Designing a Minibinder for a Surface with an Aromatic Centre

The most distinctive residue of this site is a phenylalanine on a target helix, a greasy aromatic ring set among charged and polar neighbours. A binder here has to cover an oily patch and also find partners for the charges around it. The target is the thiamine pyrophosphate enzyme N-terminal TPP-binding domain-containing protein from Actinomycetes, and the binder is a minibinder of 63 residues.

Target sequence: MSAPTVADGIVERLTQWGVGRVFGFAGDGIDPLLAALRRREDEVELVTARHEEMAAFMATGHAKYSGEVGVCLVTQGAGRDHLLNGLYDAKLDRKPVVAIVGQVVSTALGSGYLQEVDLHTLFKDVCAQYVQTVTTPDQLPHVLDDAFRTARATSSPVCVIVLHDVQKADLPEQGQQARYRCHDLAARQARP

Starting binder sequence: SPYIDAMREFVEAAKAKSQNPDLKQRLDDAFDEMVENEDDDDIVDRIEEILMEIQYEVMRENQ

The phenylalanine is F57 of the target. M54 and M58 share its helix and add to the oily surface, while R21, R50 and K64 bring positive charge and E45, E53, D89 and D93 bring negative charge. Both the structures and the verdicts on binding here are computed, not measured in a laboratory. The starting binder has three helices, but the modelling does not place it reliably on the target, so its contacts cannot be read residue by residue. It is the first "current lead", the best design so far, against which each variant is compared.

The first variant carries A6S, in helix 1 of the binder. Predicted affinity is about the same, and the current lead stays. Serine is nearly as small as alanine but adds a polar hydroxyl. Neither version has a dependable placement, so no contact can explain the result.

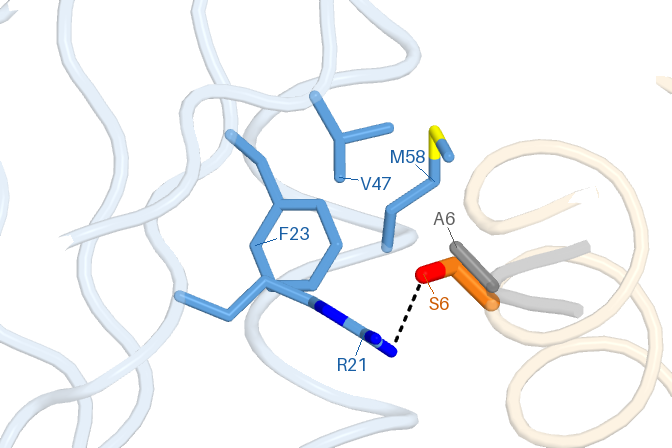
Close-up of A6S, with the old side chain in gray, the new one in orange and the target's R21, F23, V47 and M58 in blue. Dashes in these pictures mark polar contacts in a single prediction; the discussion ignores those that don't recur across predictions.

The next variant combines Y3→N and D5→N, both in helix 1. It is predicted to bind about as well as the current lead, which is kept. Y3→N removes an aromatic ring and D5→N removes a negative charge, but without a trustworthy pose before or after, the effect of either change at the interface stays unknown.

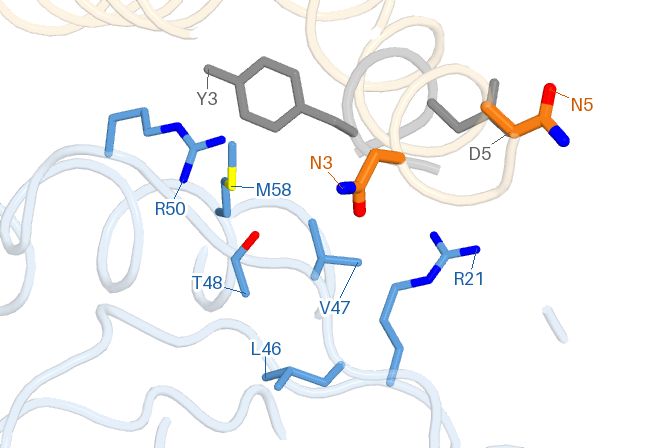
Close-up of Y3N and D5N, drawn with the target's R21, L46, V47, T48, R50 and M58.

K17→R, further along helix 1, is predicted to leave binding essentially unchanged, so it is not carried forward. Lysine and arginine are both long and positively charged, so the mutation keeps the charge at this position. The placement is unreliable in both cases, and no partner on the target can be assigned.

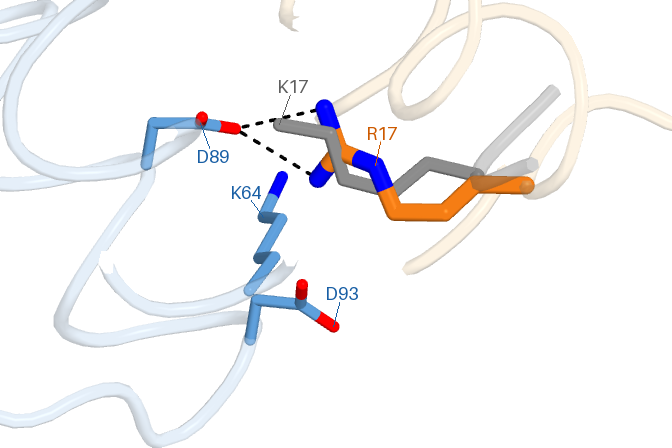
Close-up of K17R, drawn with the target's K64, D89 and D93.

E9→P, also in helix 1, gives no real change in predicted affinity, and the current lead stands. The old glutamate has no dependable contact to compare. In the variant, P9 rests against the target's Y65, but proline gives up the negative charge and generally fits poorly within a helix. The new contact comes with no predicted gain.

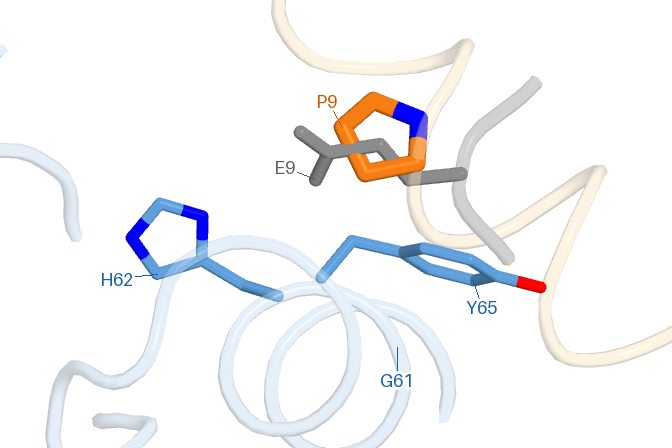
Close-up of E9P, drawn with the target's G61, H62 and Y65.

D5→R reverses a charge in helix 1, from negative to positive. Predicted binding stays level with the current lead, which is retained. The model again offers no reliable placement for either side chain, so this result cannot say which charge the target prefers here.

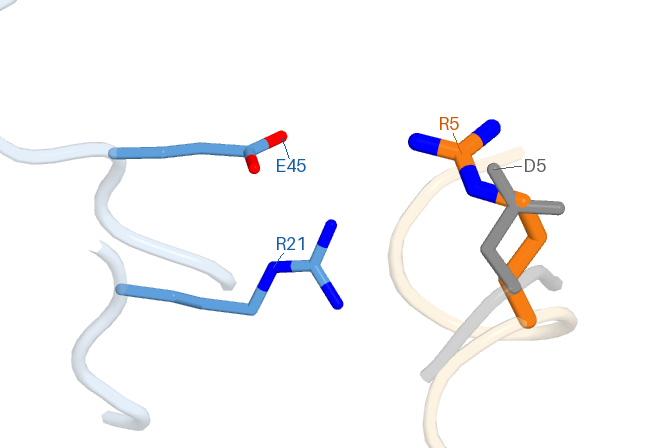
Close-up of D5R, drawn with the target's R21 and E45.

The next variant pairs D39→E, in the loop before helix 3, with D45→V, within helix 3. The two together are predicted to make no appreciable difference, and neither is kept. D39→E preserves the negative charge, while D45→V swaps a charge for a greasy side chain. No dependable contact is seen before or after, so the pair teaches little about either position.

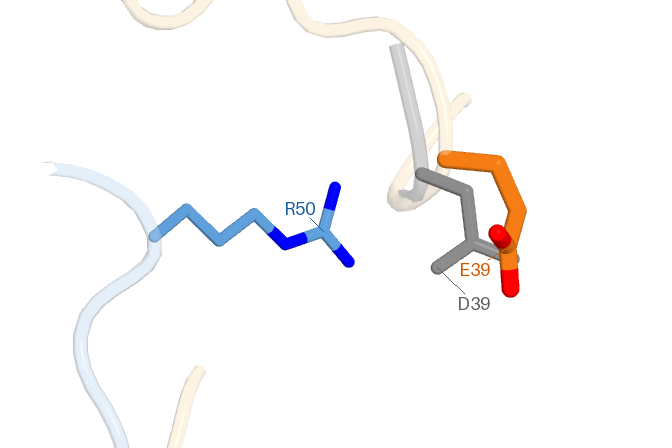
Close-up of D39E, drawn with the target's R50.

E12→H, in helix 1, is predicted to bind with much the same strength as the current lead, so the glutamate remains. Histidine replaces an acidic side chain with an aromatic ring that is often neutral. With neither residue confidently placed, the contacts give no reason for the outcome.

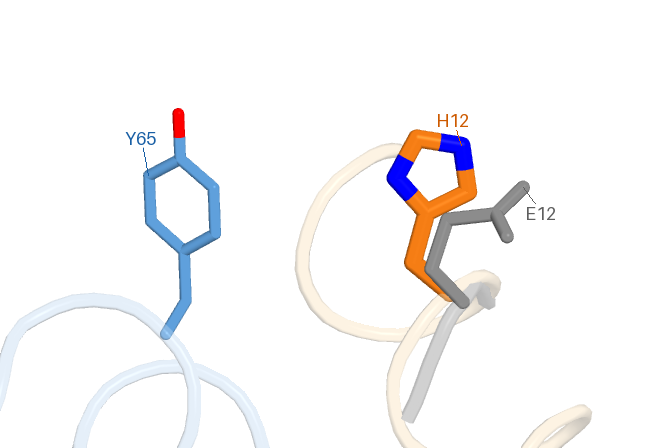
Close-up of E12H, drawn with the target's Y65.

P2→V and K17→E come together at two places in helix 1. This variant is predicted to bind more tightly, and it becomes the current lead. The old residues had no readable contacts. Now V2 lies against the target's E45, and E17 forms a salt bridge with K64, though it also sits near D93, which carries the same negative charge. The opposite charges of E17 and K64 probably help, but nothing separates the two mutations, so the gain belongs to the pair.

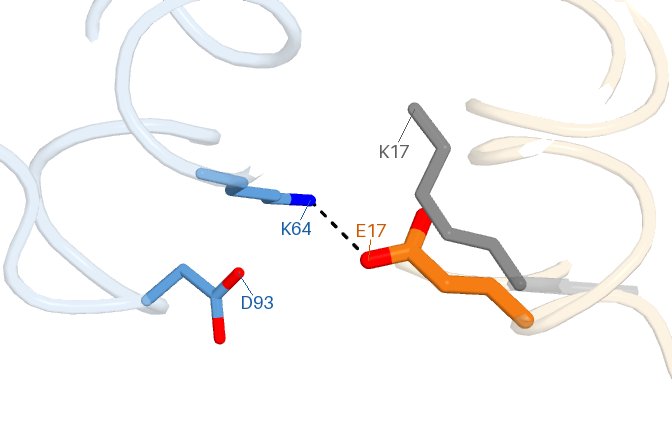
Close-up of K17E, with the old binder laid onto the new pose and the target's K64 and D93 drawn.

The variant with D41→W and M52→N changes two positions in helix 3. Predicted affinity is far lower, and both original residues stay. In the current lead, D41 forms a salt bridge with the target's R50, and M52 packs against H51, E53 and M54. The variant has no dependable placement. Tryptophan cannot supply the lost negative charge, and asparagine is more polar than methionine, so either change could plausibly hurt; their shares cannot be told apart.

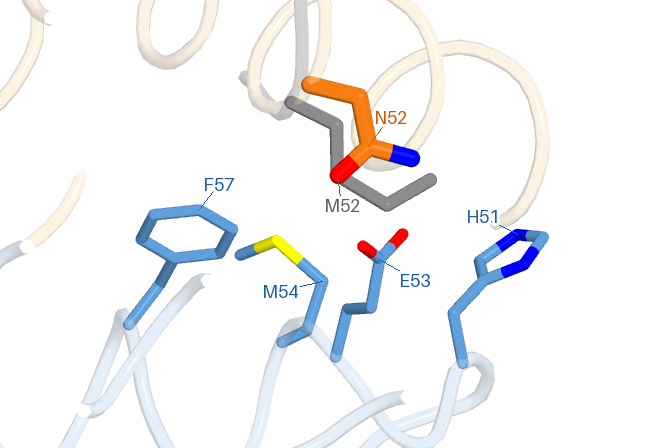
Close-up of M52N, with the variant laid onto the earlier design's pose and the target's H51, E53, M54 and F57 drawn.

E48→R and M59→I, both in helix 3, are predicted to weaken binding together, so the current lead is unchanged. Before the mutations, the side chain of E48 hydrogen-bonds to the backbone of the target's R50 and H51 and also touches A49 and M54, while M59 packs on F57 and Y88. Those contacts are no longer reliably seen. An arginine facing R50 would bring like charges together, a likely drawback, but the part played by M59→I remains open.

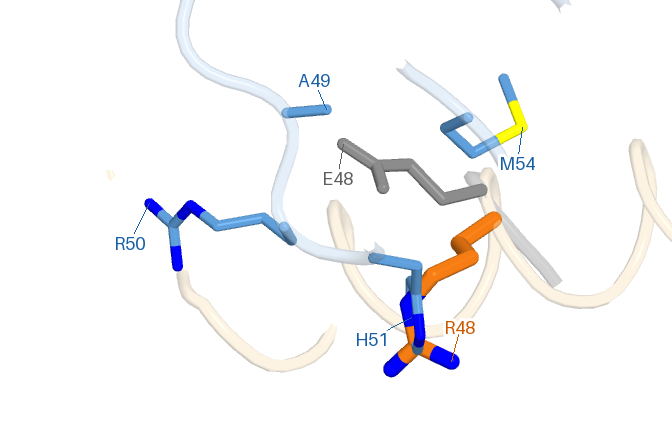
Close-up of E48R, with the variant laid onto the earlier design's pose and the target's A49, R50, H51 and M54 drawn.

A6→G in helix 1 is joined by D28→S in helix 2. The variant is predicted to bind much more weakly, and it is set aside. A6 of the current lead packs on the target's R21 and V47, whereas D28 has no steady contact with the target. Glycine removes even alanine's small methyl group, which may cost some packing. Still, the confident placement is lost altogether, and D28→S could contribute in ways the contacts do not show.

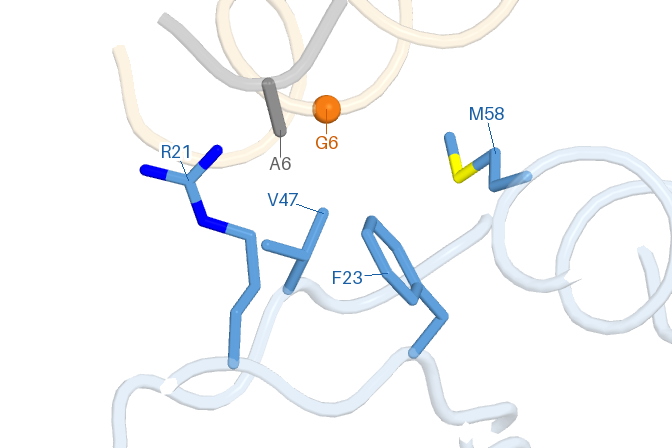
Close-up of A6G, drawn with the target's R21, F23, V47 and M58.

Q55→M, in helix 3, is predicted to strengthen binding by a large margin and becomes the current lead, with V2 and E17 still in place. Both the old glutamine and the new methionine pack on the target's F57. Methionine is the greasier of the two, so it probably suits that aromatic ring better. Other contacts shift as well: M7 now reaches M54 and D45 packs on R50, while F10 loses M58 and G61, and L51 loses M54. E17 now lies near D89 too, another like charge. This is a single mutation, so the predicted gain can be credited to it, including whatever follows from these shifts.

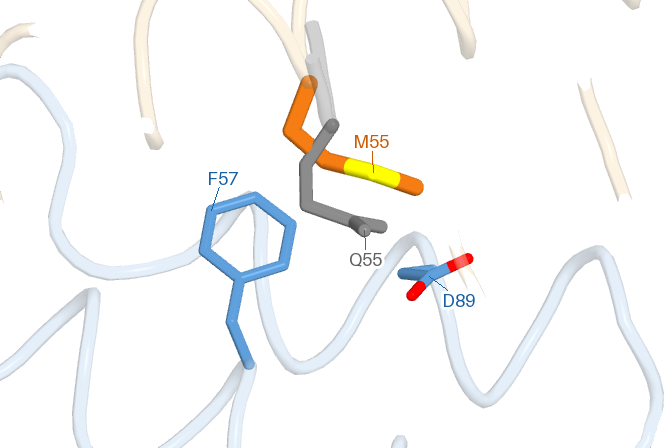
Close-up of Q55M, drawn with the target's F57 and D89.

A6→V enlarges a small side chain in helix 1. It is predicted to bind more weakly than the current lead, so alanine is retained. A6 packs on the target's F23 and V47; V6 keeps both and adds R21 and M58. Elsewhere, D45 gains a salt bridge with R50 and Y56 a hydrogen bond to N85, but M7 loses M58, E9 loses its salt bridge with R21, and D45 loses its hydrogen bond to H51. The extra bulk may disturb neighbouring contacts, so touching more residues is not in itself an improvement.

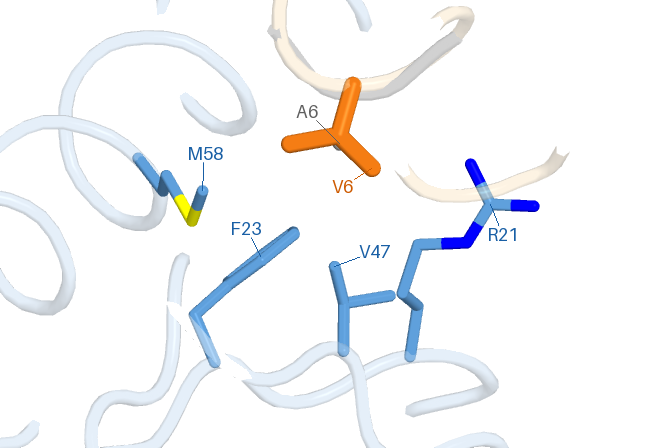
Close-up of A6V, drawn with the target's R21, F23, V47 and M58.

E48→L and M52→Y meet in helix 3. Predicted affinity falls sharply, and neither mutation is carried forward. E48 had hydrogen-bonded through its side chain to the backbone of R50 and H51, and M52 had packed on H51, E53, M54 and F57. Neither set of contacts can be read in the variant, which has no reliable pose. Leucine cannot make the hydrogen bonds that glutamate makes, a plausible cost, but M52→Y may matter just as much.

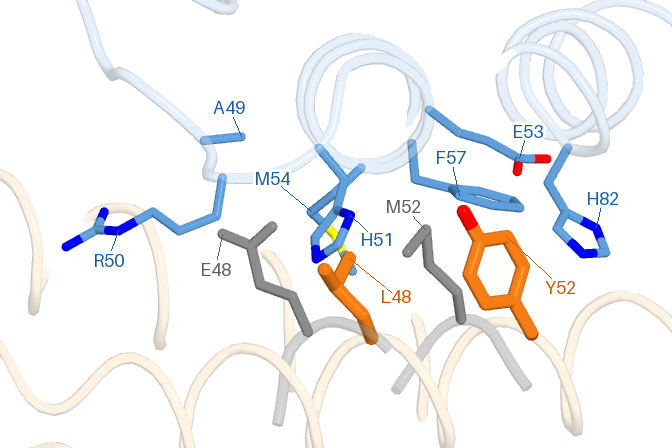
Close-up of E48L and M52Y, with the variant laid onto the earlier design's pose and the target's A49, R50, H51, E53, M54, F57 and H82 drawn.

E49→L, the neighbouring position in helix 3, is predicted to bind about equally well, and the current lead keeps its glutamate. Both E49 and L49 pack on the target's H51. The mutation trades a charge for a greasy side chain, yet this contact survives, which fits the level result.

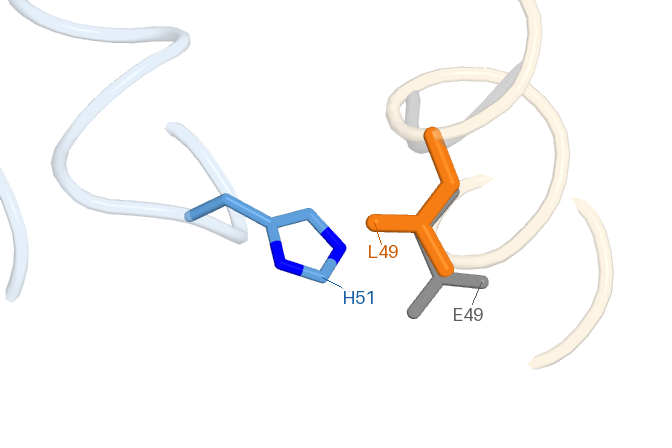
Close-up of E49L, drawn with the target's H51.

The next variant has D5→E in helix 1 and M59→L in helix 3. It is predicted to bind more weakly, so both original residues remain. D5 has no steady contact with the target, while E5 forms a salt bridge with R21. M59 packs on F57, Y88 and D89; L59 keeps F57 and D89 but loses Y88. Y56 also gains a hydrogen bond to N85. The lost contact with Y88 may count against the variant, but the new polar contacts point the other way, and the contacts do not settle which mutation is responsible.

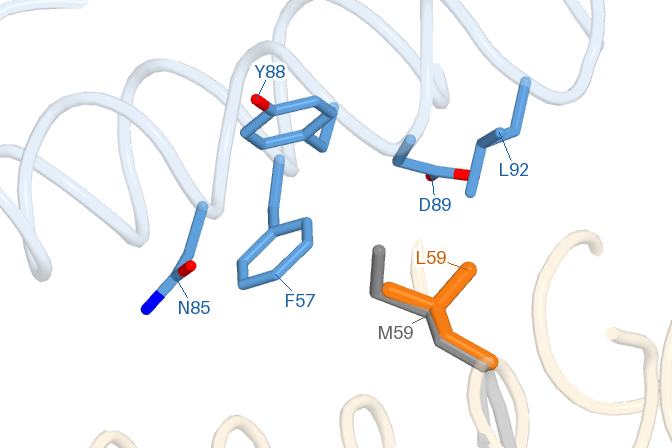
Close-up of M59L, drawn with the target's F57, N85, Y88, D89 and L92.

F31→Y, in helix 2, is predicted to leave affinity where it was, and the current lead is retained. Tyrosine keeps the aromatic ring and adds a hydroxyl. Neither residue has a steady contact with the target, so a level result is unsurprising.

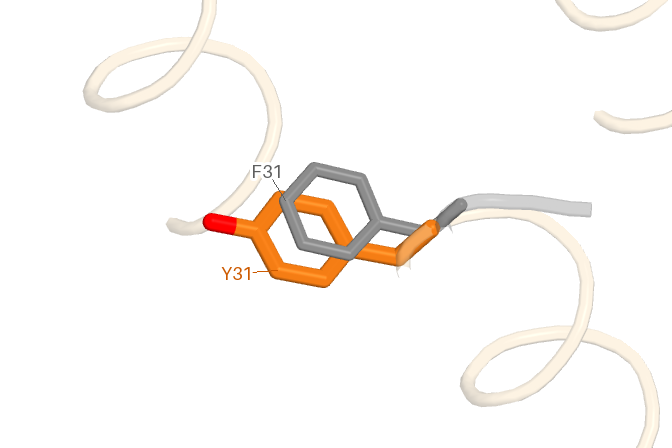
Close-up of F31Y, where no target residue is close enough to be drawn.

A6→E in helix 1 accompanies Y56→D in helix 3. The pair is predicted to weaken binding greatly and is not kept. A6 had packed on the target's F23 and V47, while Y56 had packed on E53, F57 and N85 and hydrogen-bonded to E53. No dependable contacts remain at either position. Glutamate puts a charge where a small, greasy residue had fitted, and aspartate would face the like-charged E53, so both are plausible liabilities that this variant cannot separate.

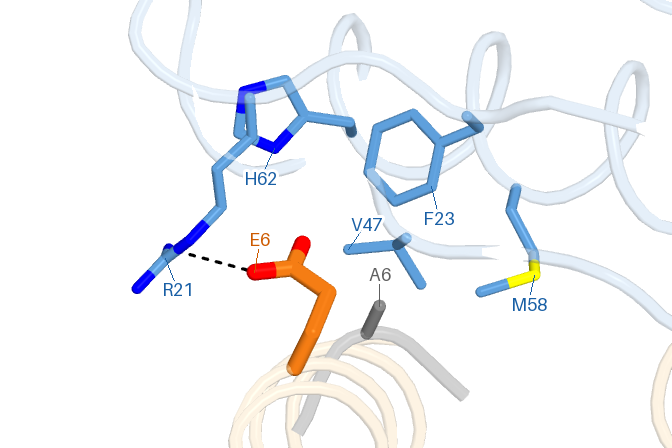
Close-up of A6E, drawn with the target's R21, F23, V47, M58 and H62.

The overall best is therefore the design carrying P2→V, K17→E and Q55→M. It is predicted to bind far more tightly than the starting binder, and the model now places its interface with confidence.

Final binder sequence: SVYIDAMREFVEAAKAESQNPDLKQRLDDAFDEMVENEDDDDIVDRIEEILMEIMYEVMRENQ

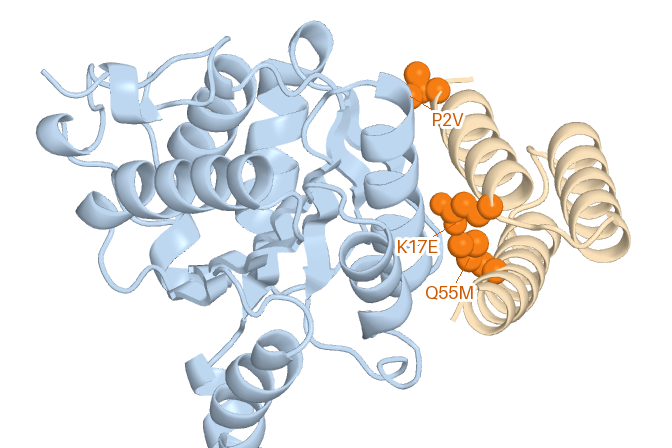
The whole final complex, with the target in pale blue, the binder in pale orange and the side chains that differ from the start as orange spheres.

What this target wants from a binder, as far as the predictions go, is a greasy centre with well-matched charges around it. Around the target's F57, they favor flexible, oily side chains from helix 3. M55 has the clearest support, because Q55→M was tried alone. M52 and M59 also pack there, and every variant that changed either was predicted to be worse, though always with a second mutation present. Y56 adds an aromatic ring beside F57 and a hydrogen bond to the target's E53; its replacement by aspartate was likewise tried only in a pair.

Near the target's R50 and H51, the predictions favor acidic residues. D41 and D45 pair with R50 and H51, and E48 holds the backbone there through its side chain. Arginine and leucine at position 48 both appeared in weaker variants, but never alone. Position 49 looks more forgiving, since glutamate and leucine scarcely differ in prediction.

On helix 1, a small, greasy residue is the best-supported choice at position 6, against F23 and V47. Valine alone was predicted to be worse, and glycine and glutamate did poorly in pairs; serine made no difference, but only before the binder had a reliable placement. E17 suits K64, despite the nearby D89 and D93, and E9 pairs with R21 and H62. V2 beside E45 arrived together with E17, so its own value is unproven.

The things to avoid are extra bulk or charge at position 6, polar replacements for the methionines around F57, and positive charge facing R50. An added contact is also no guarantee of tighter predicted binding, as both V6 and the variant with E5 show.